Interviewer: The target is phosphoribosyl-ATP pyrophosphatase from Rhodobacterales: MKIDDLFQVVEDRAKSDPELSWTAQLLSQGSDKCAEKFGEEAIEIIIEAAKKNKAGLIREAADLLYHFVVMLHSNGVKLSDITDELESRKSKSGIEEKKSRIAQ

The starting design is a 76-residue minibinder: NNLTPRQRAARRAIAIFQRLHAHAQRRLNEYLAAERGEEEDPEITNISPEQQQSVRQALRRVLAFLRRLIRSLARV

Computed backbone of the complex, before any changes:
């Protein structure tokens, strides 16, 4: 599964009846609750990392990624918004480099 | 109520971080109980004492960080 597919899964589940989808139920509780659930998974992955438990870390990383996307969805954030931000950081670095060449 | 939008957002964030602090504290209490021989969860008891100590240290750092965030937000 690619990260794009994960965003699509969450979008599709968000349209489901909350009685039939835990994701739809969580989203119906509001973005603060989605953020809280993400934070809980972040604490759990820290525990698995401290244990040096690879299997547990993989399971909890999947949970964290899922809830990260749910939280983003609850705030209207798309994958392209994130990748655009990351790409702009690369562009700023290139622009700053060009400015230094001019000053020389 | 006379709170600004920034103050209302800070109070919402405090509520979330207080609940996360409670979650981390519960998990730390389980590892402390294991140190006293009072915990039976194999996910906790079947790792080495050194690994249990590493988890306690990680959770203490999480708790300290959350406490600092809450105090900072309370000043908004």

Where do they meet?

Designer: The binder's two helices and connecting loop cover a helical patch of the target. It runs from acidic Asp32, Glu36, Glu40 and Glu44, across nonpolar Ile43, Ile46, Ile47 and Ala50, to Lys51. Every structure and outcome here is a computed prediction, untested by experiment.

Interviewer: What do the binder swaps Ile16Lys and Arg19Asn do in the first trial?

Designer: Predicted binding is reduced. Lys16 forms a salt bridge with target Asp32 but gives up isoleucine's packing, while Asn19 trades a salt bridge with target Glu36 for a hydrogen bond. The new charge pair apparently cannot cover those losses.

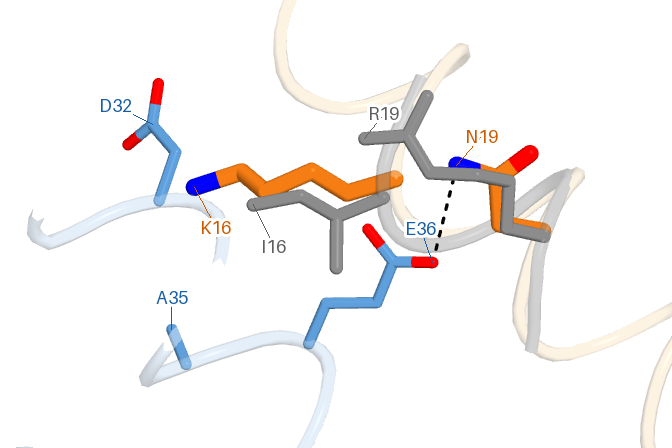
Ile16Lys and Arg19Asn, with old side chains gray, new ones orange, and target Asp32, Ala35 and Glu36 blue. These views use one predicted model apiece and draw its polar contacts as dashes; the description keeps to bonds found in a majority of the models.

Interviewer: And Leu20Thr with Ser54Gly?

Designer: Predicted binding is weaker. Binder Leu20 spans target Glu36, Gly39, Glu40 and Ile43, whereas the shorter threonine reaches neither glutamate. Gly54 still only grazes the target and may loosen its own helix.

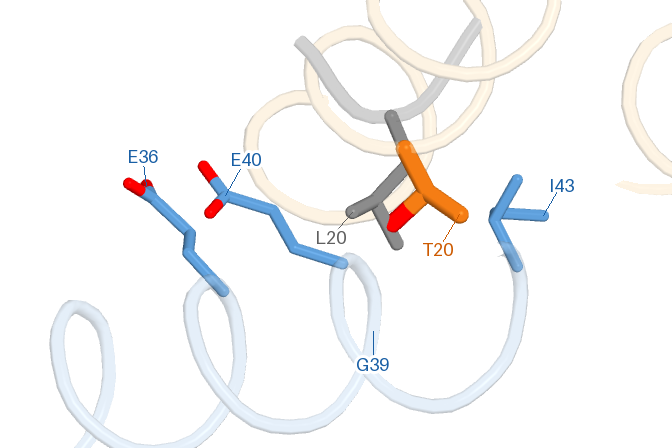
Leu20Thr beside target Glu36, Gly39, Glu40 and Ile43.

Interviewer: What about Leu20Glu with Gln51Arg?

Designer: This variant is predicted to bind more weakly. Glu20 hydrogen-bonds to the backbone of target Glu40 but loses Ile43, and its charge probably suits these acidic neighbours poorly. Arg51 keeps a backbone bond to target Lys51 and adds contact with Lys52.

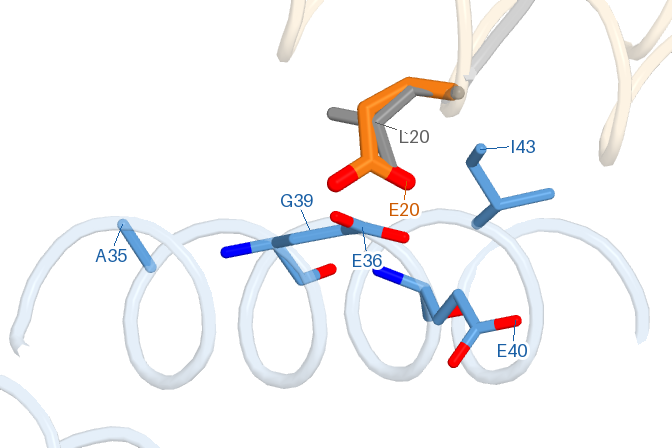
Leu20Glu near target Glu36, Gly39, Glu40 and Ile43.

Interviewer: How do Ala24Lys and Gln51Trp fare?

Designer: Predicted binding is greatly reduced, and no reliable pose emerges. Binder Ala24 lies against target Ile43, where lysine may not fit, and tryptophan may disrupt the bond to target Lys51, but both explanations are guesses.

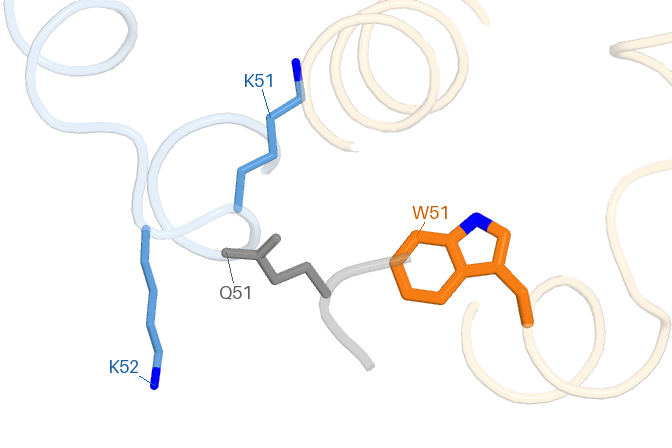
Gln51Trp laid onto the earlier design's pose, near target Lys51 and Lys52.

Interviewer: What happens with Val55Asn and Leu59Phe?

Designer: Predicted binding is much weaker, with the binder's placement uncertain. Both original side chains touch target Ile47, so added polarity or bulk could upset that nonpolar fit.

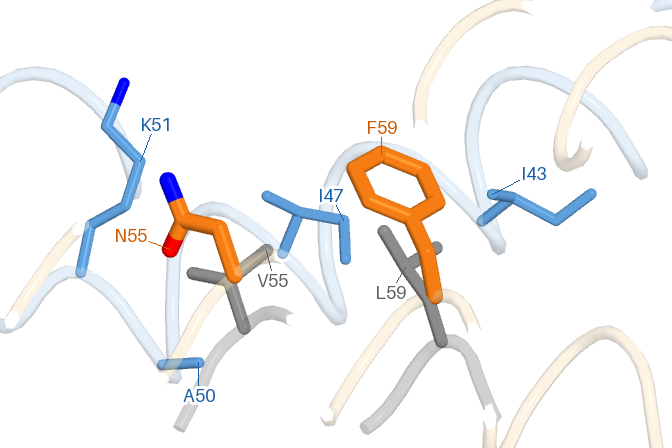
Val55Asn and Leu59Phe with target Ile43, Ile47, Ala50 and Lys51.

Interviewer: And Leu20Tyr with Ala58Leu?

Designer: Predicted binding is sharply reduced. Tyr20 bonds to the backbone of target Ala35 but leaves Glu40 and Ile43. Although Leu58 reaches target Ile46, binder Ile16, Ala24 and Val55 each lose contact, suggesting that the extra bulk shifts the binder.

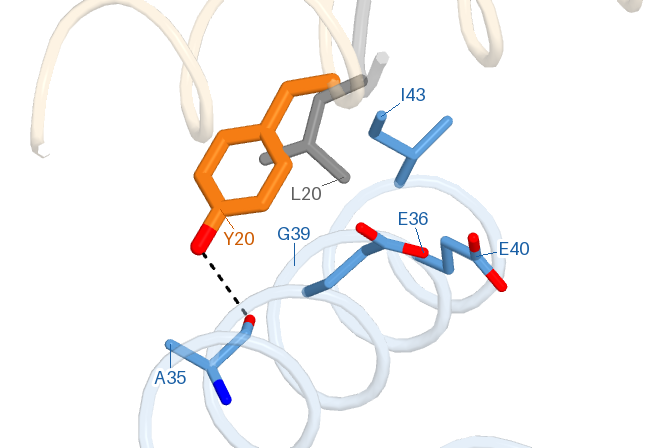
Leu20Tyr among target Ala35, Glu36, Gly39, Glu40 and Ile43.

Interviewer: What if Leu20Tyr comes with Val55Phe?

Designer: That pair is predicted to bind far more weakly. There is no dependable pose to inspect, though both swaps put rings where smaller side chains already touch the target, so crowding is plausible.

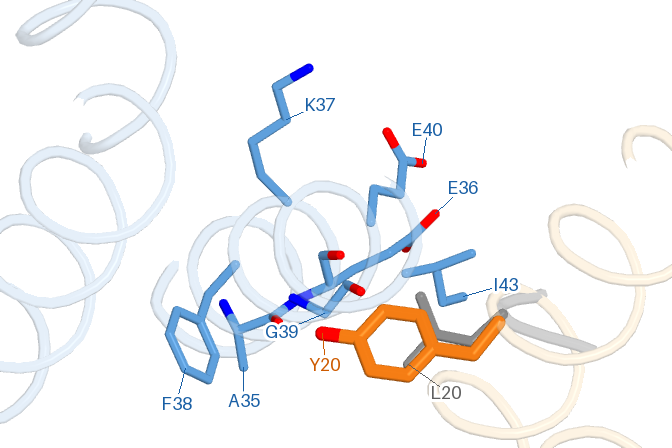
Leu20Tyr laid onto the earlier design's pose, near target Glu36, Gly39 and Ile43.

Interviewer: How about Arg12Leu with Leu20Phe?

Designer: Predicted binding is again much weaker, without a trustworthy pose. Leucine cannot reproduce Arg12's salt bridge to target Asp32, and phenylalanine may be too large against target Gly39. The starting sequence remains the working design.

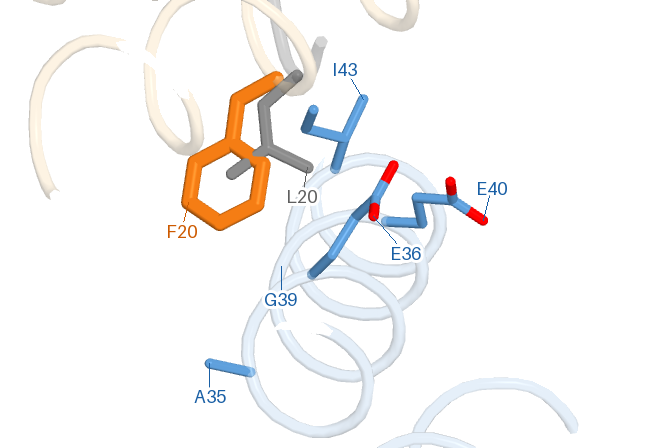
Leu20Phe with target Glu36, Gly39, Glu40 and Ile43.

Interviewer: What do Ser54Ala and Ser72Ala do?

Designer: Predicted binding is essentially unchanged, and neither is kept. Before and after, binder position 54 only brushes target Ala50, and position 72 has no lasting contact.

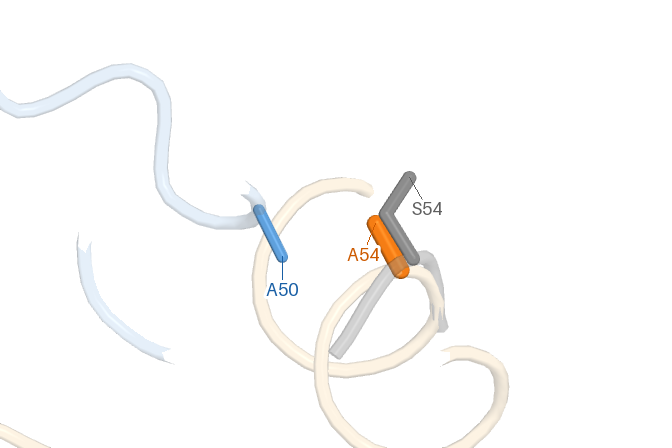
Ser54Ala beside target Ala50.

Interviewer: And His23Tyr with Gln52Asn?

Designer: Predicted binding is improved, and both enter the working design. Tyr23 keeps histidine's contact with target Ile43 and hydrogen bond to Glu44, while also lying against Glu40 and Glu44. Binder Tyr31 now engages target Lys51, although binder Ala24 loses its packing and binder Glu43 its salt bridge to that lysine. Asn52 makes no steady contact, so the broader ring is the likelier cause, though this trial doesn't isolate it.

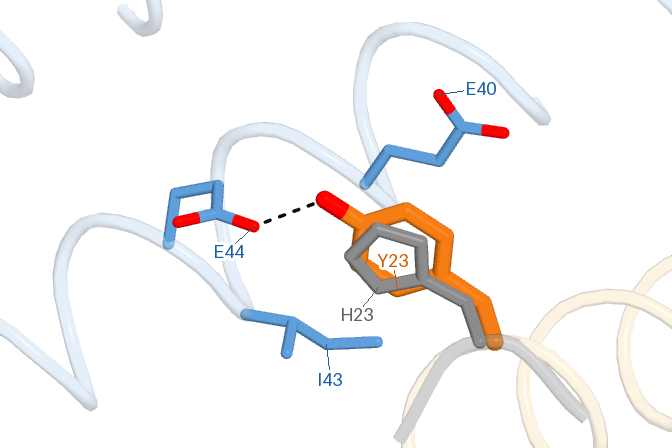
His23Tyr beside target Glu40, Ile43 and Glu44.

Interviewer: What comes of Ile16Leu with Tyr23Trp?

Designer: They reduce predicted binding. Trp23 still hydrogen-bonds to target Glu44 but no longer rests against it, and Leu16 exchanges target Asp32 for Ala35. Binder Leu20 also loses target Glu36, so shape may matter more than size.

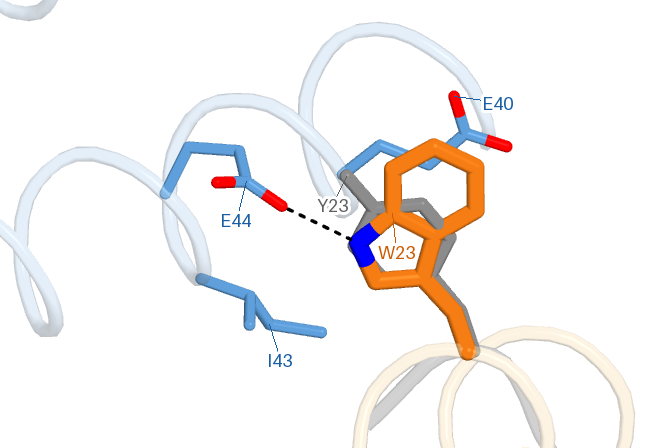
Tyr23Trp beside target Glu40, Ile43 and Glu44.

Interviewer: What about Glu43Arg, Ser54Ala and Phe65Ser together?

Designer: Predicted binding is stronger, and all three carry forward. In the binder's loop, Arg43 keeps the backbone hydrogen bond with target Lys51. It gives up a salt bridge to target Arg59 but removes a likely repulsion from target Glu48. Binder Val55 shifts from target Ala50 to Lys51, while Ala54 and Ser65 contribute little or no contact. No single swap can take the credit.

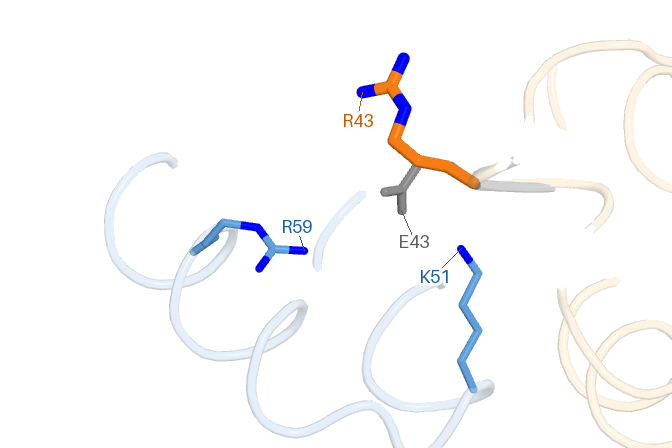
Glu43Arg with target Lys51 and Arg59.

Interviewer: And Arg12Thr with Leu59Thr?

Designer: The result is weaker predicted binding. Binder Leu59 sits against target Ile47, which threonine scarcely reaches. Position 12 only skims target Asp32 in either design, so lost nonpolar packing seems the better explanation.

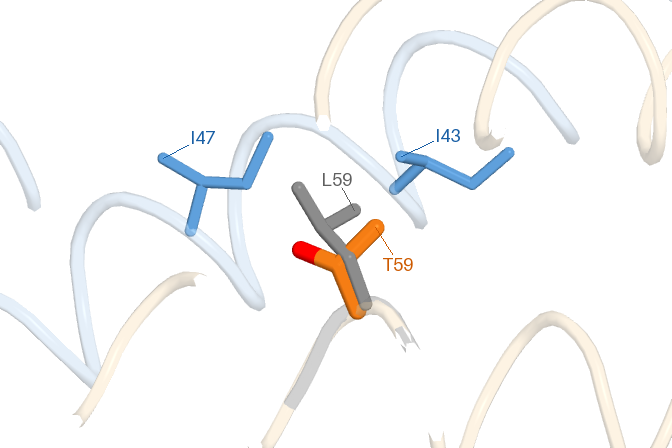
Leu59Thr near target Ile43 and Ile47.

Interviewer: How do Ala58Lys and Val62Pro fare?

Designer: Predicted binding is reduced. Lys58 gains contact with target Ala50, but Pro62 largely loses valine's contact with target Ile46 and may distort its helix. Target Ile43 also loses binder Leu20 while regaining Ala24.

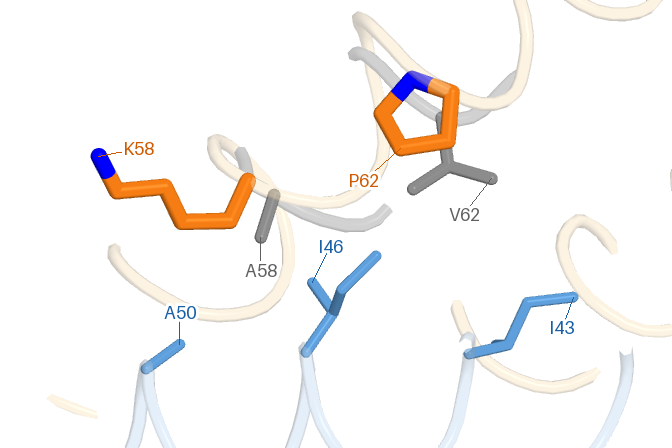
Ala58Lys and Val62Pro with target Ile43, Ile46 and Ala50.

Interviewer: What happens with Arg61Ala and Leu73Asn?

Designer: The variant is predicted to bind more tightly and becomes the working design. Neither position touches the target steadily, before or after. Binder Val62 newly reaches target Ile43, but the contacts don't explain how these swaps help.

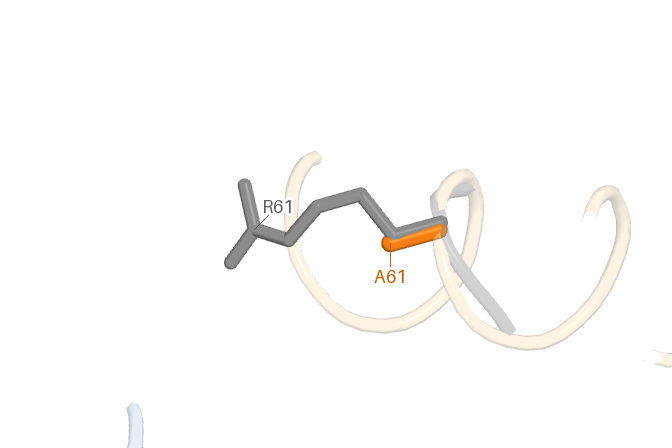
Arg61Ala, with no target residue close enough to draw.

Interviewer: And Tyr23Lys with Val55Leu?

Designer: Predicted binding is far weaker. Lys23 forms a salt bridge with target Glu44 but loses Ile43, while Leu55 adds target Ala50. Binder Tyr31 lets go of target Lys51, and Leu20 of target Glu36. The added contacts apparently cannot replace those lost.

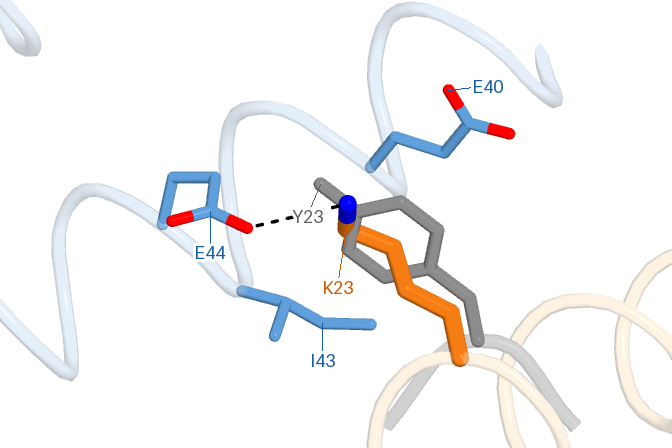
Tyr23Lys beside target Glu40, Ile43 and Glu44.

Interviewer: What about Arg27Asn with Ile47Gln?

Designer: This pair weakens predicted binding. Asn27 still touches target Ile47 but lacks the salt bridge to Glu44, and the binder's Gln47 hardly reaches target Lys51, which isoleucine lay against. Either loss could matter.

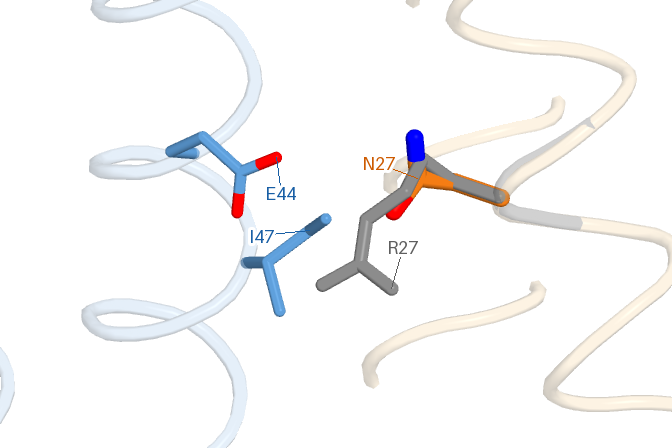
Arg27Asn near target Glu44 and Ile47.

Interviewer: And Arg43Glu with Ser72Met?

Designer: Predicted binding is about the same, so the working design stays. Binder position 43 keeps its backbone bond with target Lys51 whichever charge it carries, and Met72 finds no steady partner. That suggests the charge at 43 matters little.

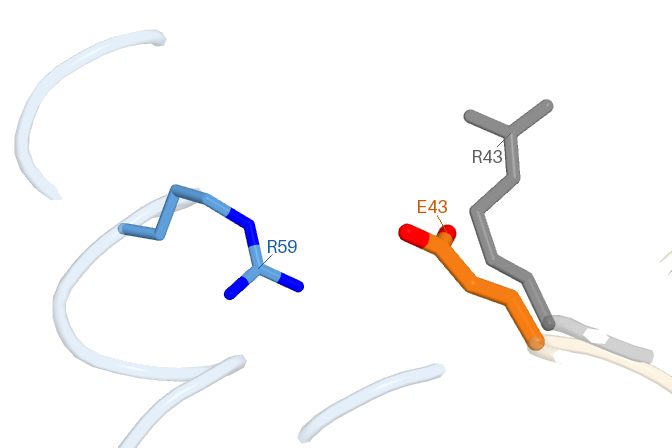
Arg43Glu with target Arg59.

Interviewer: Which design is best overall?

Designer: The one carrying His23Tyr, Glu43Arg, Gln52Asn, Ser54Ala, Arg61Ala, Phe65Ser and Leu73Asn. It has a confidently modelled interface and far stronger predicted binding than the start: NNLTPRQRAARRAIAIFQRLHAYAQRRLNEYLAAERGEEEDPRITNISPEQNQAVRQALRAVLASLRRLIRSNARV

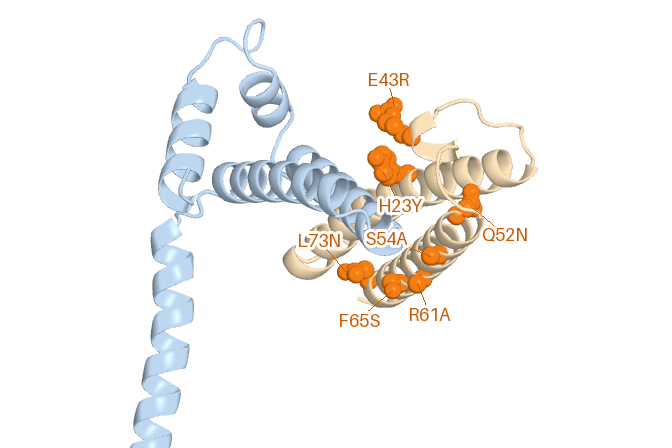
The final complex, with the target pale blue, the binder pale orange and side chains that differ from the start as orange spheres.

Interviewer: What does this target want from a binder?

Designer: The predictions favor arginines at binder positions 12, 19 and 27, pairing with target Asp32, Glu36 and Glu44. Between them, they favor close packing from Ile16, a medium-sized aliphatic Leu20, and Tyr23, which combines a ring with a hydrogen bond. Binder Val55, Leu59 and Val62 supply nonpolar cover for the target's isoleucines, while binder Tyr31, Ile47, Gln51 and a backbone bond at position 43 hold target Lys51.

Because swaps come in groups, the cautions are inferences. The predictions disfavor small polar, acidic or aromatic residues at binder position 20, lysine at 16, 23 or 24, and polar, bulkier or helix-breaking replacements along positions 55, 59 and 62. Even on this acidic surface, a new salt bridge seems a poor trade for lost packing.